# Nanobody swaps against a Paenibacillus LuxR-type protein

The target was an HTH luxR-type domain-containing protein from Paenibacillus.

Target sequence: MNATAIFSPVTLYVSNRFDFTQREAKIYNIVIMNGYSNKEFATALDISERTVRNHFQRMMEKSGVDSTKKMMAIGM

Starting nanobody, numbered sequentially along the chain: QVQLQESGGGLVQPGGSLRLSCAASGSSSRPIFTGWYRQPPGKQREWVATIDVFGNTDYADSVKGRFAISRDNAKNTVYLQMNDLKPEDTAVYYCNAEYLDEESWGQGTQVTVSS

Computed backbone of the complex, before any changes:
């Protein structure tokens, strides 16, 4: 039962390389690859920007970068 | 813990329409993704449609042009409008919602398309 959103080849590469969970890969694909900011994502989810940053902290730790902009760059 | 409740299933003639609803309760956030899945008799559950938190939608090829997924954030409810229904659309329909830290499934609603 794989209800995977359409993953770009970049998302598949980054997710496999850095051990993203399936949920992290989905978030990378729709948020990071499309350049949405933490604020935009937080507004869409109706939660605080801090909560979004805390969630992204693990993805940044896995990939060795310190911003979502750099997370997008590692897939190029 | 998020609970999802589907409704709107039933018996309909071929060519007919139904609107399924998936109401969420117990969440402090909106879901990142909400989707509809179906399990036809004797077959494995298959993906039908997804809407993401930004409003982007996607559909299985077998339902494109006939089904439409939509969302009402004020009601915490996602809908599946099913038009031009065919006997092969007969299934139990499940909604699924993915949040930042959990996933939830509904119990399912039966849709039967029969003459």
């Amino acid at each position: 039962m794989n209800a995977t959103a359409i993953f770009s080849p970049v998302t598949l590469y980054v997710s496999n390389r850095f051990d993203f969970t399936q949920r992290e890969a989905k978030i990378y694909n729709i948020v990071i690859m499309n350049g949405y900011s933490n604020k935009e994502f937080a507004t869409a989810l109706d939660i605080s920007e801090r909560t979004v940053r805390n969630h992204f902290q693990r993805m940044m730790e896995k990939s060795g970068v310190d911003s979502t902009k750099k997370m997008m760059a590692i897939g190029m | 813990q998020v609970q999802l409740q589907e409704s709107g299933g039933g018996l309909v003639q071929p060519g007919g329409s139904l609107r399924l609803s998936c109401a969420a309760s117990g969440s402090s956030s909106r879901p990142i993704f909400t989707g509809w899945y179906r399990q036809p008799p004797g077959k494995q559950r298959e993906w039908v449609a997804t809407i993401d938190v930004f409003g982007n939608t996607d559909y299985a090829d077998s339902v494109k042009g006939r089904f439409a997924i939509s969302r009402d954030n004020a009601k915490n409810t996602v809908y599946l409008q099913m038009n031009d229904l065919k006997p092969e659309d007969t299934a139990v329909y499940y909604c699924n919602a993915e949040y930042l830290d959990e996933e939830s499934w509904g119990q399912g609603t039966q849709v039967t398309v029969s003459s």

All structures and binding effects described here were predicted by computation, not measured in experiments.

## CDR2 and the surface around target Tyr36

The first mutant was F54L + E103D. Binder Phe54, in CDR2, lay against target Ile30, Val31, Tyr36, Phe41 and Ala44, while Glu103, in CDR3, grazed target Arg23. The pair was predicted to diminish binding and was dropped. Asp103 formed a salt bridge with Arg23, but Leu54 reached only Ile30, Asn34 and Tyr36, suggesting poorer coverage of this hydrophobic patch.

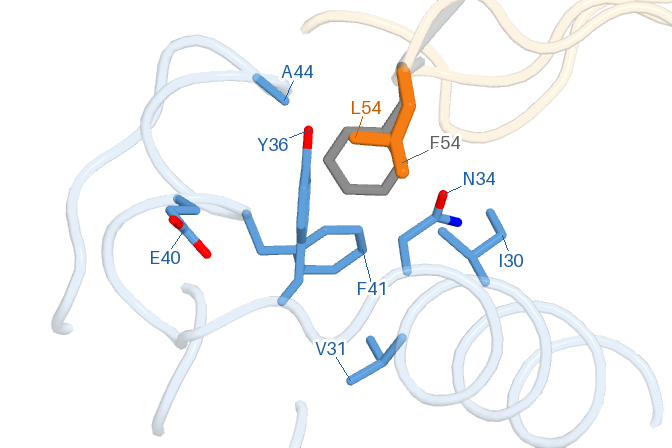
F54L near target Ile30, Tyr36 and Phe41, with the old side chain in gray, the new one in orange and target residues in blue. The close-ups each come from a single predicted structure, whose polar contacts are dashed; some don't hold up in repeat predictions, and the text doesn't count them.

F54Q replaced the same ring, which spanned target Ile30 to Ala44, with a polar amide. Predicted binding was sharply diminished relative to the starting design. No reliable pose emerged, possibly because glutamine is a poor partner for nonpolar side chains.

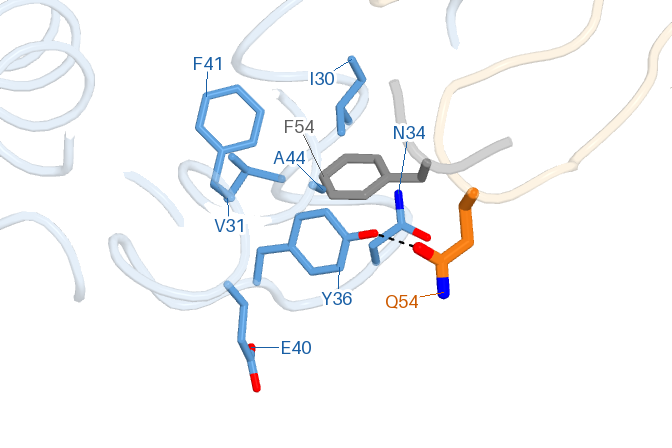
F54Q with target Ile30, Tyr36, Phe41 and Ala44.

F54K + D58M put a positive charge at that hydrophobic contact and also changed CDR2 Asp58, which had no consistent target partner. This mutant was predicted to diminish binding greatly, and its placement was uncertain. Burying lysine would probably be costly, although the two swaps were not separated.

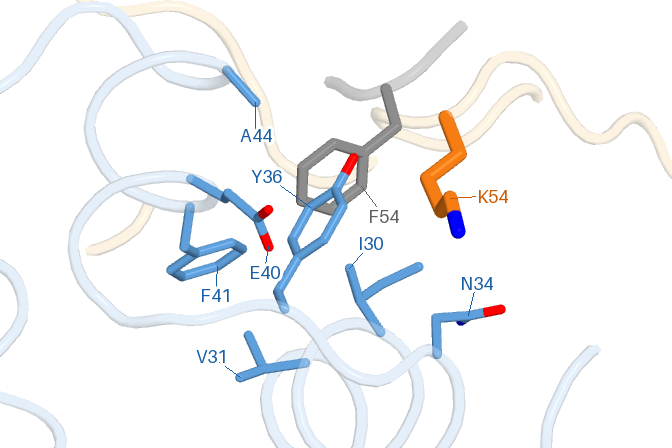
F54K with target Ile30, Val31, Tyr36 and Phe41.

## CDR1 and CDR3 near target Arg23 and Asp46

D101A removed a CDR3 carboxylate that only brushed target Arg23. Predicted binding was essentially unchanged, so the starting design stayed the best design so far. Ala101 made marginal contact with Arg23 and target His55, suggesting that the acid contributed little in this setting.

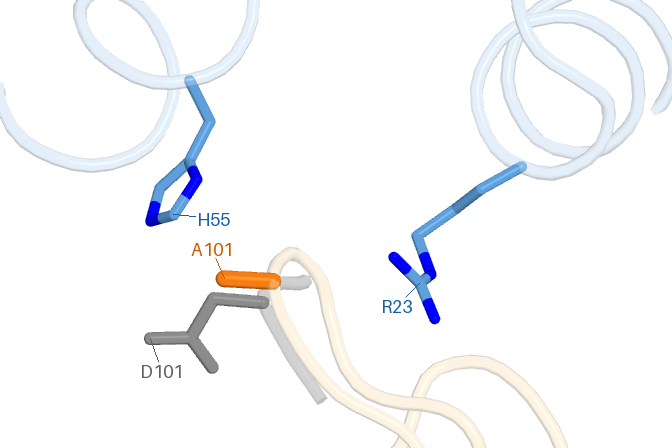
D101A with target Arg23 and His55.

R30F changed a CDR1 arginine that rested on target Leu45 and Asp46, hydrogen-bonded to the Ala44 backbone and paired its own backbone with that of Leu45. No clear change in binding was predicted, and the swap was not kept. Phe30 lost the Ala44 bond but retained the packing and backbone pairing, which apparently did not require arginine.

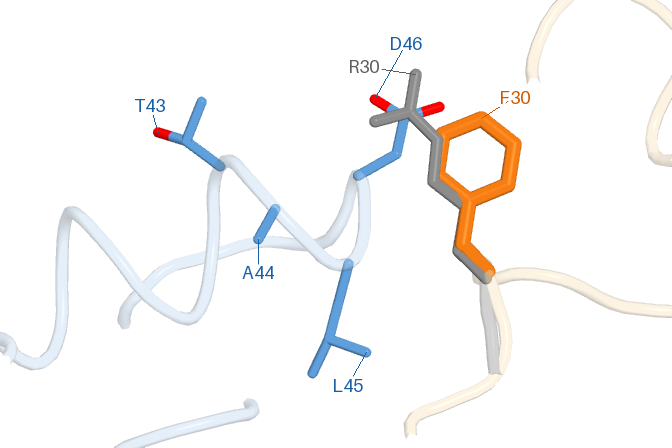
R30F with target Ala44, Leu45 and Asp46.

S28M lengthened a CDR1 residue at the fringe of target Asp46 and Ile47. It left predicted binding about level and was set aside. Methionine only skimmed the same residues, so its added hydrophobic surface probably went unused.

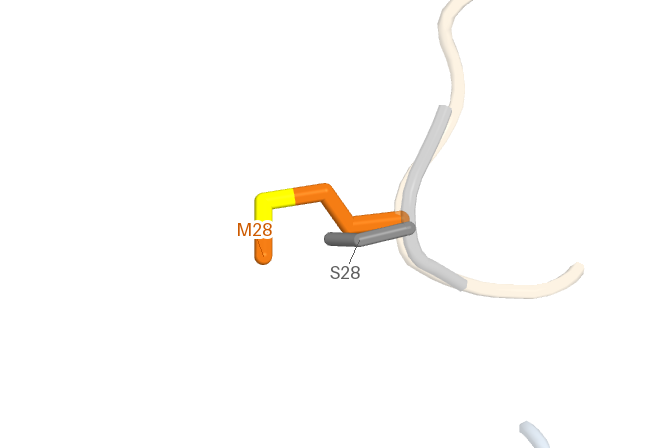
S28M, with no target residue close enough to be drawn.

E98R reversed the charge of CDR3 Glu98, which packed against target Lys26 and formed a salt bridge with it. The swap was predicted to diminish binding severely. The mutant could not be placed reliably, and repulsion from Lys26 and nearby target Arg23 was a likely cause.

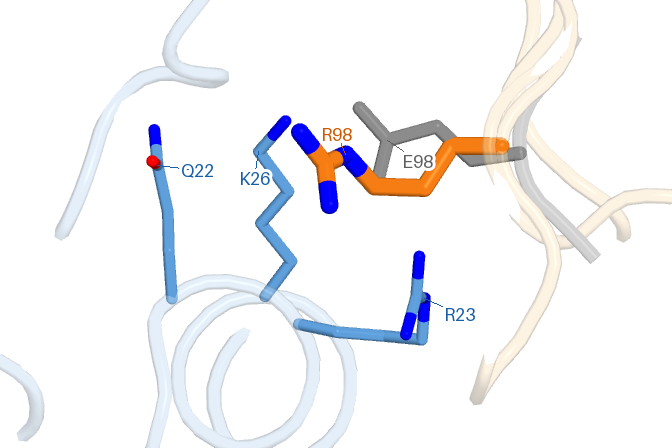
E98R laid onto the earlier design's pose, with target Gln22, Arg23 and Lys26.

D101T placed a small, branched polar residue where binder Asp101 grazed target Arg23. The prediction showed no real shift in binding, and the starting design was retained. Thr101 remained just as peripheral, consistent with a permissive position.

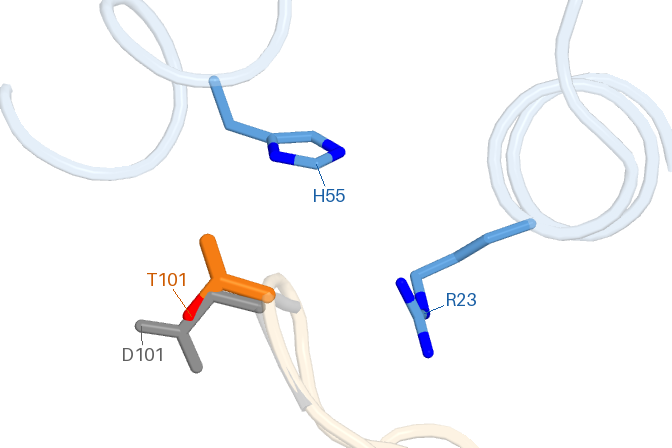
D101T with target Arg23 and His55.

## Contacts from target Arg23 to Ile47

D52F introduced a ring where CDR2 Asp52 met target Ile30. It was predicted to diminish binding and was discarded. Phe52 still touched Ile30, while binder Phe54 lost target Val31 and gained Glu40, and binder Glu98 gained a salt bridge to target Arg23. The bulky ring may have disturbed the loop, but the contacts gave no clear explanation.

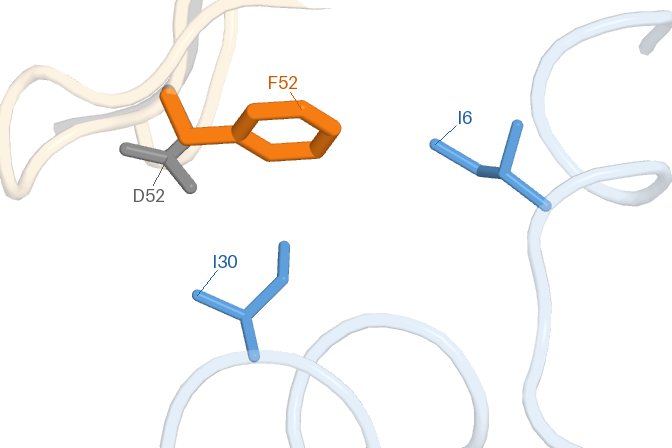
D52F with target Ile6 and Ile30.

E103D alone shortened the CDR3 acid lying at the edge of target Arg23. Binding was predicted to stay much the same, and the swap was not adopted. Asp103 again formed the salt bridge, perhaps too exposed to matter. This pointed to F54L as the source of the first mutant's loss.

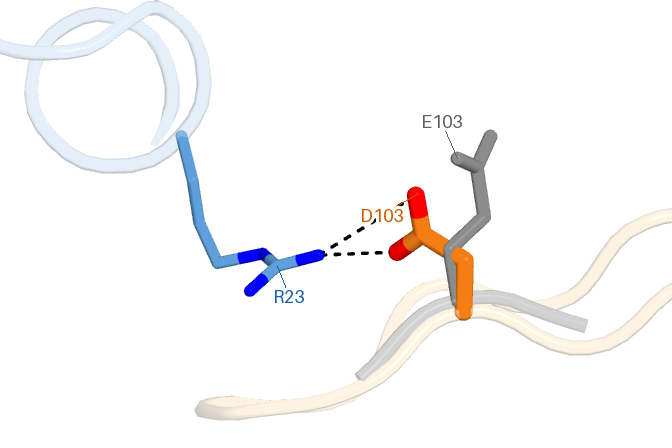
E103D with target Arg23.

S28D added a negative charge where binder Ser28 skirted target Asp46 and Ile47. Its predicted effect on binding was negligible, so it was left out. Asp28 barely reached either residue and was probably too distant for appreciable repulsion.

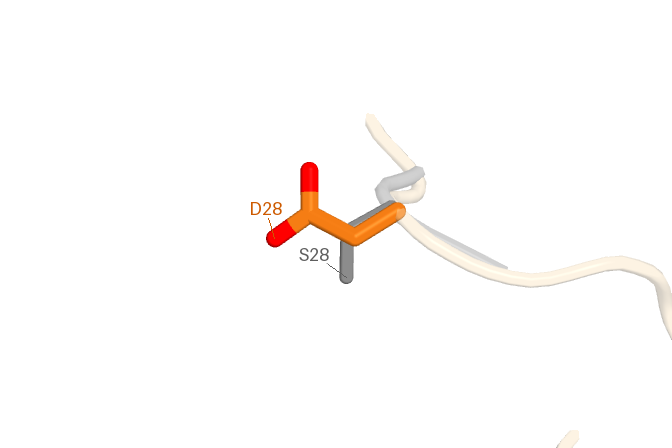
S28D, with no target residue close enough to be drawn.

F33D exchanged a CDR1 ring, which leaned on target Lys26 and Ile30, for a short acid. This swap was predicted to boost binding, and the mutant became the best design so far. Asp33 gave up Ile30 but formed a salt bridge with Lys26. Binder Ile32, Trp47 and Glu98 gained contact with target Lys26, Ile6 and Arg23, respectively, while Phe54 lost Val31. Charge pairing apparently suited this basic patch better than aromatic packing.

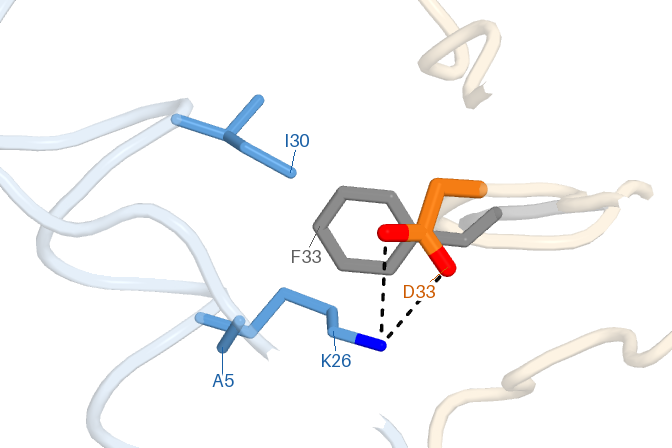
F33D with target Ala5, Lys26 and Ile30.

## CDR3 beside target His55

D101I, made on the F33D design, changed an aspartate that lightly touched target Arg23 and His55. Predicted binding hardly moved, and Asp101 was kept. Isoleucine made the same faint contacts, so a larger hydrophobic group seemed to find nothing to fill.

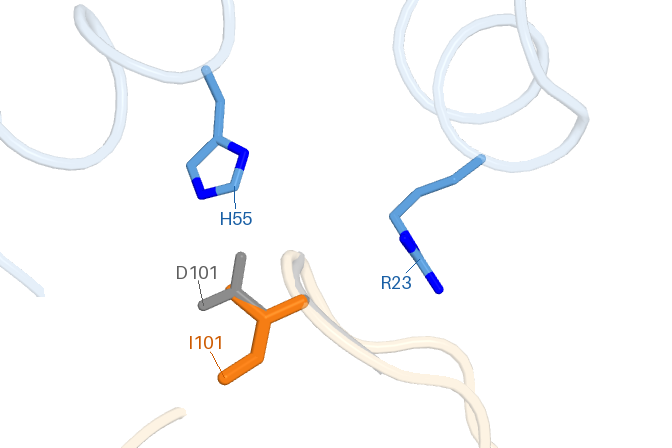
D101I with target Arg23 and His55.

L100I altered the branching of a CDR3 leucine seated against target Phe41, Leu45 and His55. A boost in binding was predicted, and the swap was carried forward with F33D. Ile100 packed against Leu45, Ile47, Thr51 and His55, and its backbone hydrogen-bonded to His55. Binder Ile32 moved from target Lys26 to Arg23 and Leu45, while Arg30 lost Asp46. Branching nearer the backbone probably improved the fit of both side chain and loop.

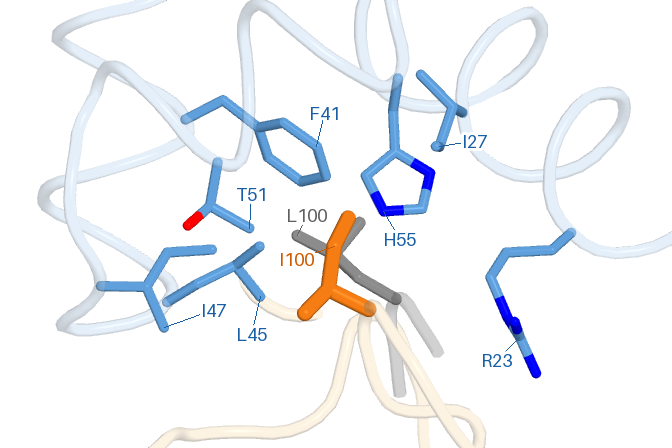
L100I with target Phe41, Leu45, Ile47, Thr51 and His55.

I100F enlarged that isoleucine, the contact to target Leu45, Ile47, Thr51 and His55. It was predicted to diminish binding strongly, so Ile100 stayed. The ring touched more of the target, including Ile27 and Val52, but its backbone bonded to Arg23 instead of His55, and binder Asp101 lost its own hydrogen bond to His55. The wider contact may have come at the cost of a displaced loop.

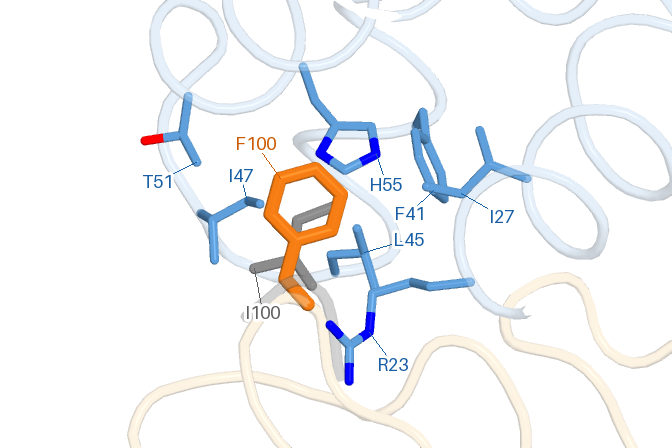
I100F with target Arg23, Ile27, Phe41, Leu45 and His55.

## CDR1 and CDR2 near target Ile30 and Asp46

S28Q put a longer polar side chain where binder Ser28 just reached target Asp46. Binding was predicted to be about equal to that of the best design so far, which was retained. Gln28 came no closer, again suggesting a position outside the working interface.

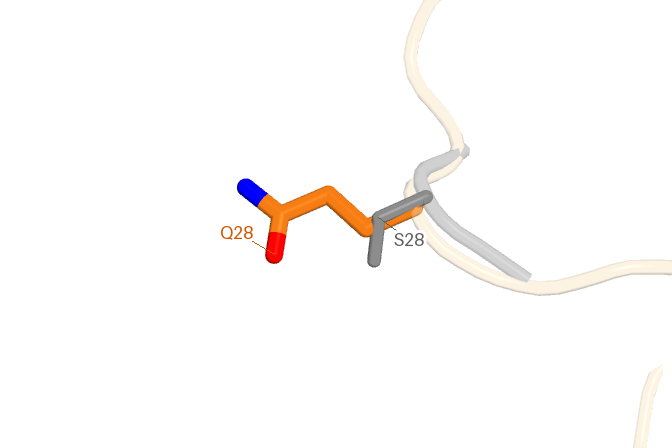
S28Q, with no target residue close enough to be drawn.

D52Q + D58N replaced CDR2 acids with neutral amides. Asp52 touched target Ile30, whereas Asp58 had no stable contact. Together the swaps were predicted to boost binding, and both joined the best design so far. Gln52 kept Ile30 and Asn58 reached target Ile6; binder Trp105 gained target Met1, and Val53 lost Phe41. Removing charge beside nonpolar residues may have eased their burial, but neither swap could be credited individually.

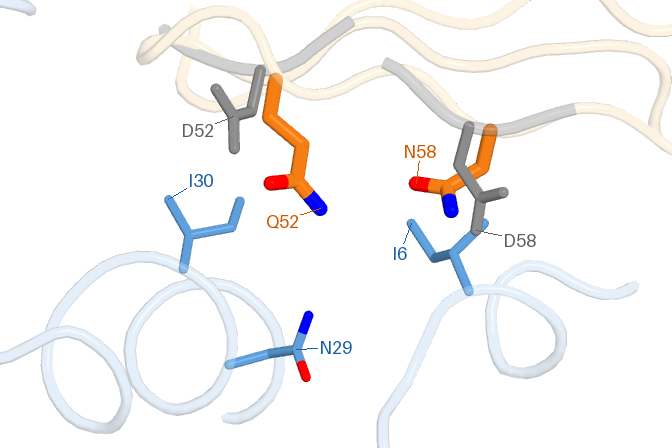
D52Q + D58N with target Ile6, Asn29 and Ile30.

F54T shrank the CDR2 residue that now covered target Ile30, Tyr36, Phe41 and Ala44. Predicted binding was diminished, and the swap was rejected. Thr54 kept only Tyr36. Binder Ile32 lost target Arg23 and Ile100 traded Phe41 for Ile27, while framework contacts shifted near the target's N-terminus. Threonine was probably too small and polar to replace the ring.

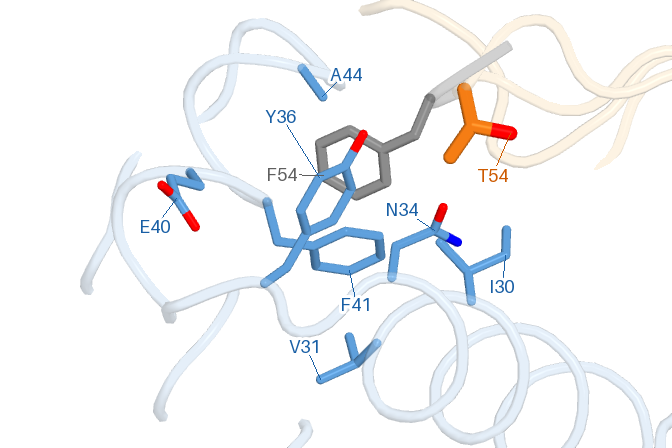
F54T with target Ile30, Tyr36, Phe41 and Ala44.

I32F enlarged a CDR1 residue that sat against target Arg23 and Leu45. The mutant was predicted to diminish binding substantially and was not kept. No dependable pose was found, perhaps because the ring could not fit the space occupied by isoleucine.

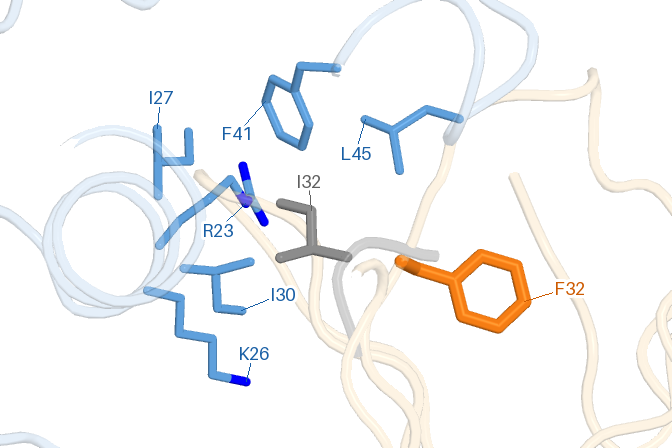
I32F laid onto the earlier design's pose, with target Arg23, Lys26, Ile27 and Leu45.

## The assembled interface

The overall best design carried F33D + D52Q + D58N + L100I. It was predicted to bind far better than the starting nanobody, with a confidently modelled interface.

Final sequence: QVQLQESGGGLVQPGGSLRLSCAASGSSSRPIDTGWYRQPPGKQREWVATIQVFGNTNYADSVKGRFAISRDNAKNTVYLQMNDLKPEDTAVYYCNAEYIDEESWGQGTQVTVSS

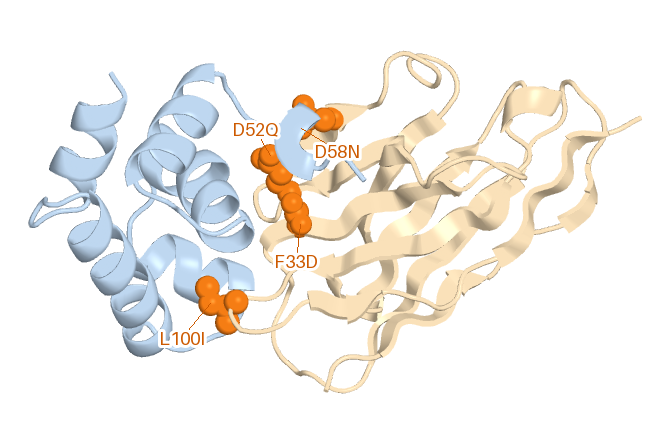
The final complex, with the target in pale blue, the binder in pale orange and side chains that differ from the start as orange spheres.

The predictions favored hydrophobic side chains of closely matched shape. At binder position 54, phenylalanine covered target Ile30, Tyr36, Phe41 and Ala44 better than any replacement tried. At position 100, against target Phe41, Leu45, Ile47, Thr51 and His55, isoleucine outperformed leucine and phenylalanine. Isoleucine was also preferred to phenylalanine at position 32.

The target's basic patch favored acids: binder Asp33 paired with Lys26, and Glu98 with both Arg23 and Lys26. Beside target Ile30 and Ile6, neutral amides at binder positions 52 and 58 were favored as a pair. Backbone hydrogen bonds from binder Arg30, Tyr99 and Ile100 to target Leu45, Arg23 and His55, respectively, supported the pose, and framework residues covered the target's N-terminus.

Swaps at binder positions 28, 30, 101 and 103 made little predicted difference, although those at 101 preceded the hydrogen bond between Asp101 and target His55. The predictions argued against a positive charge at 98, smaller or polar residues at 54, and phenylalanine at 32, 52 or 100.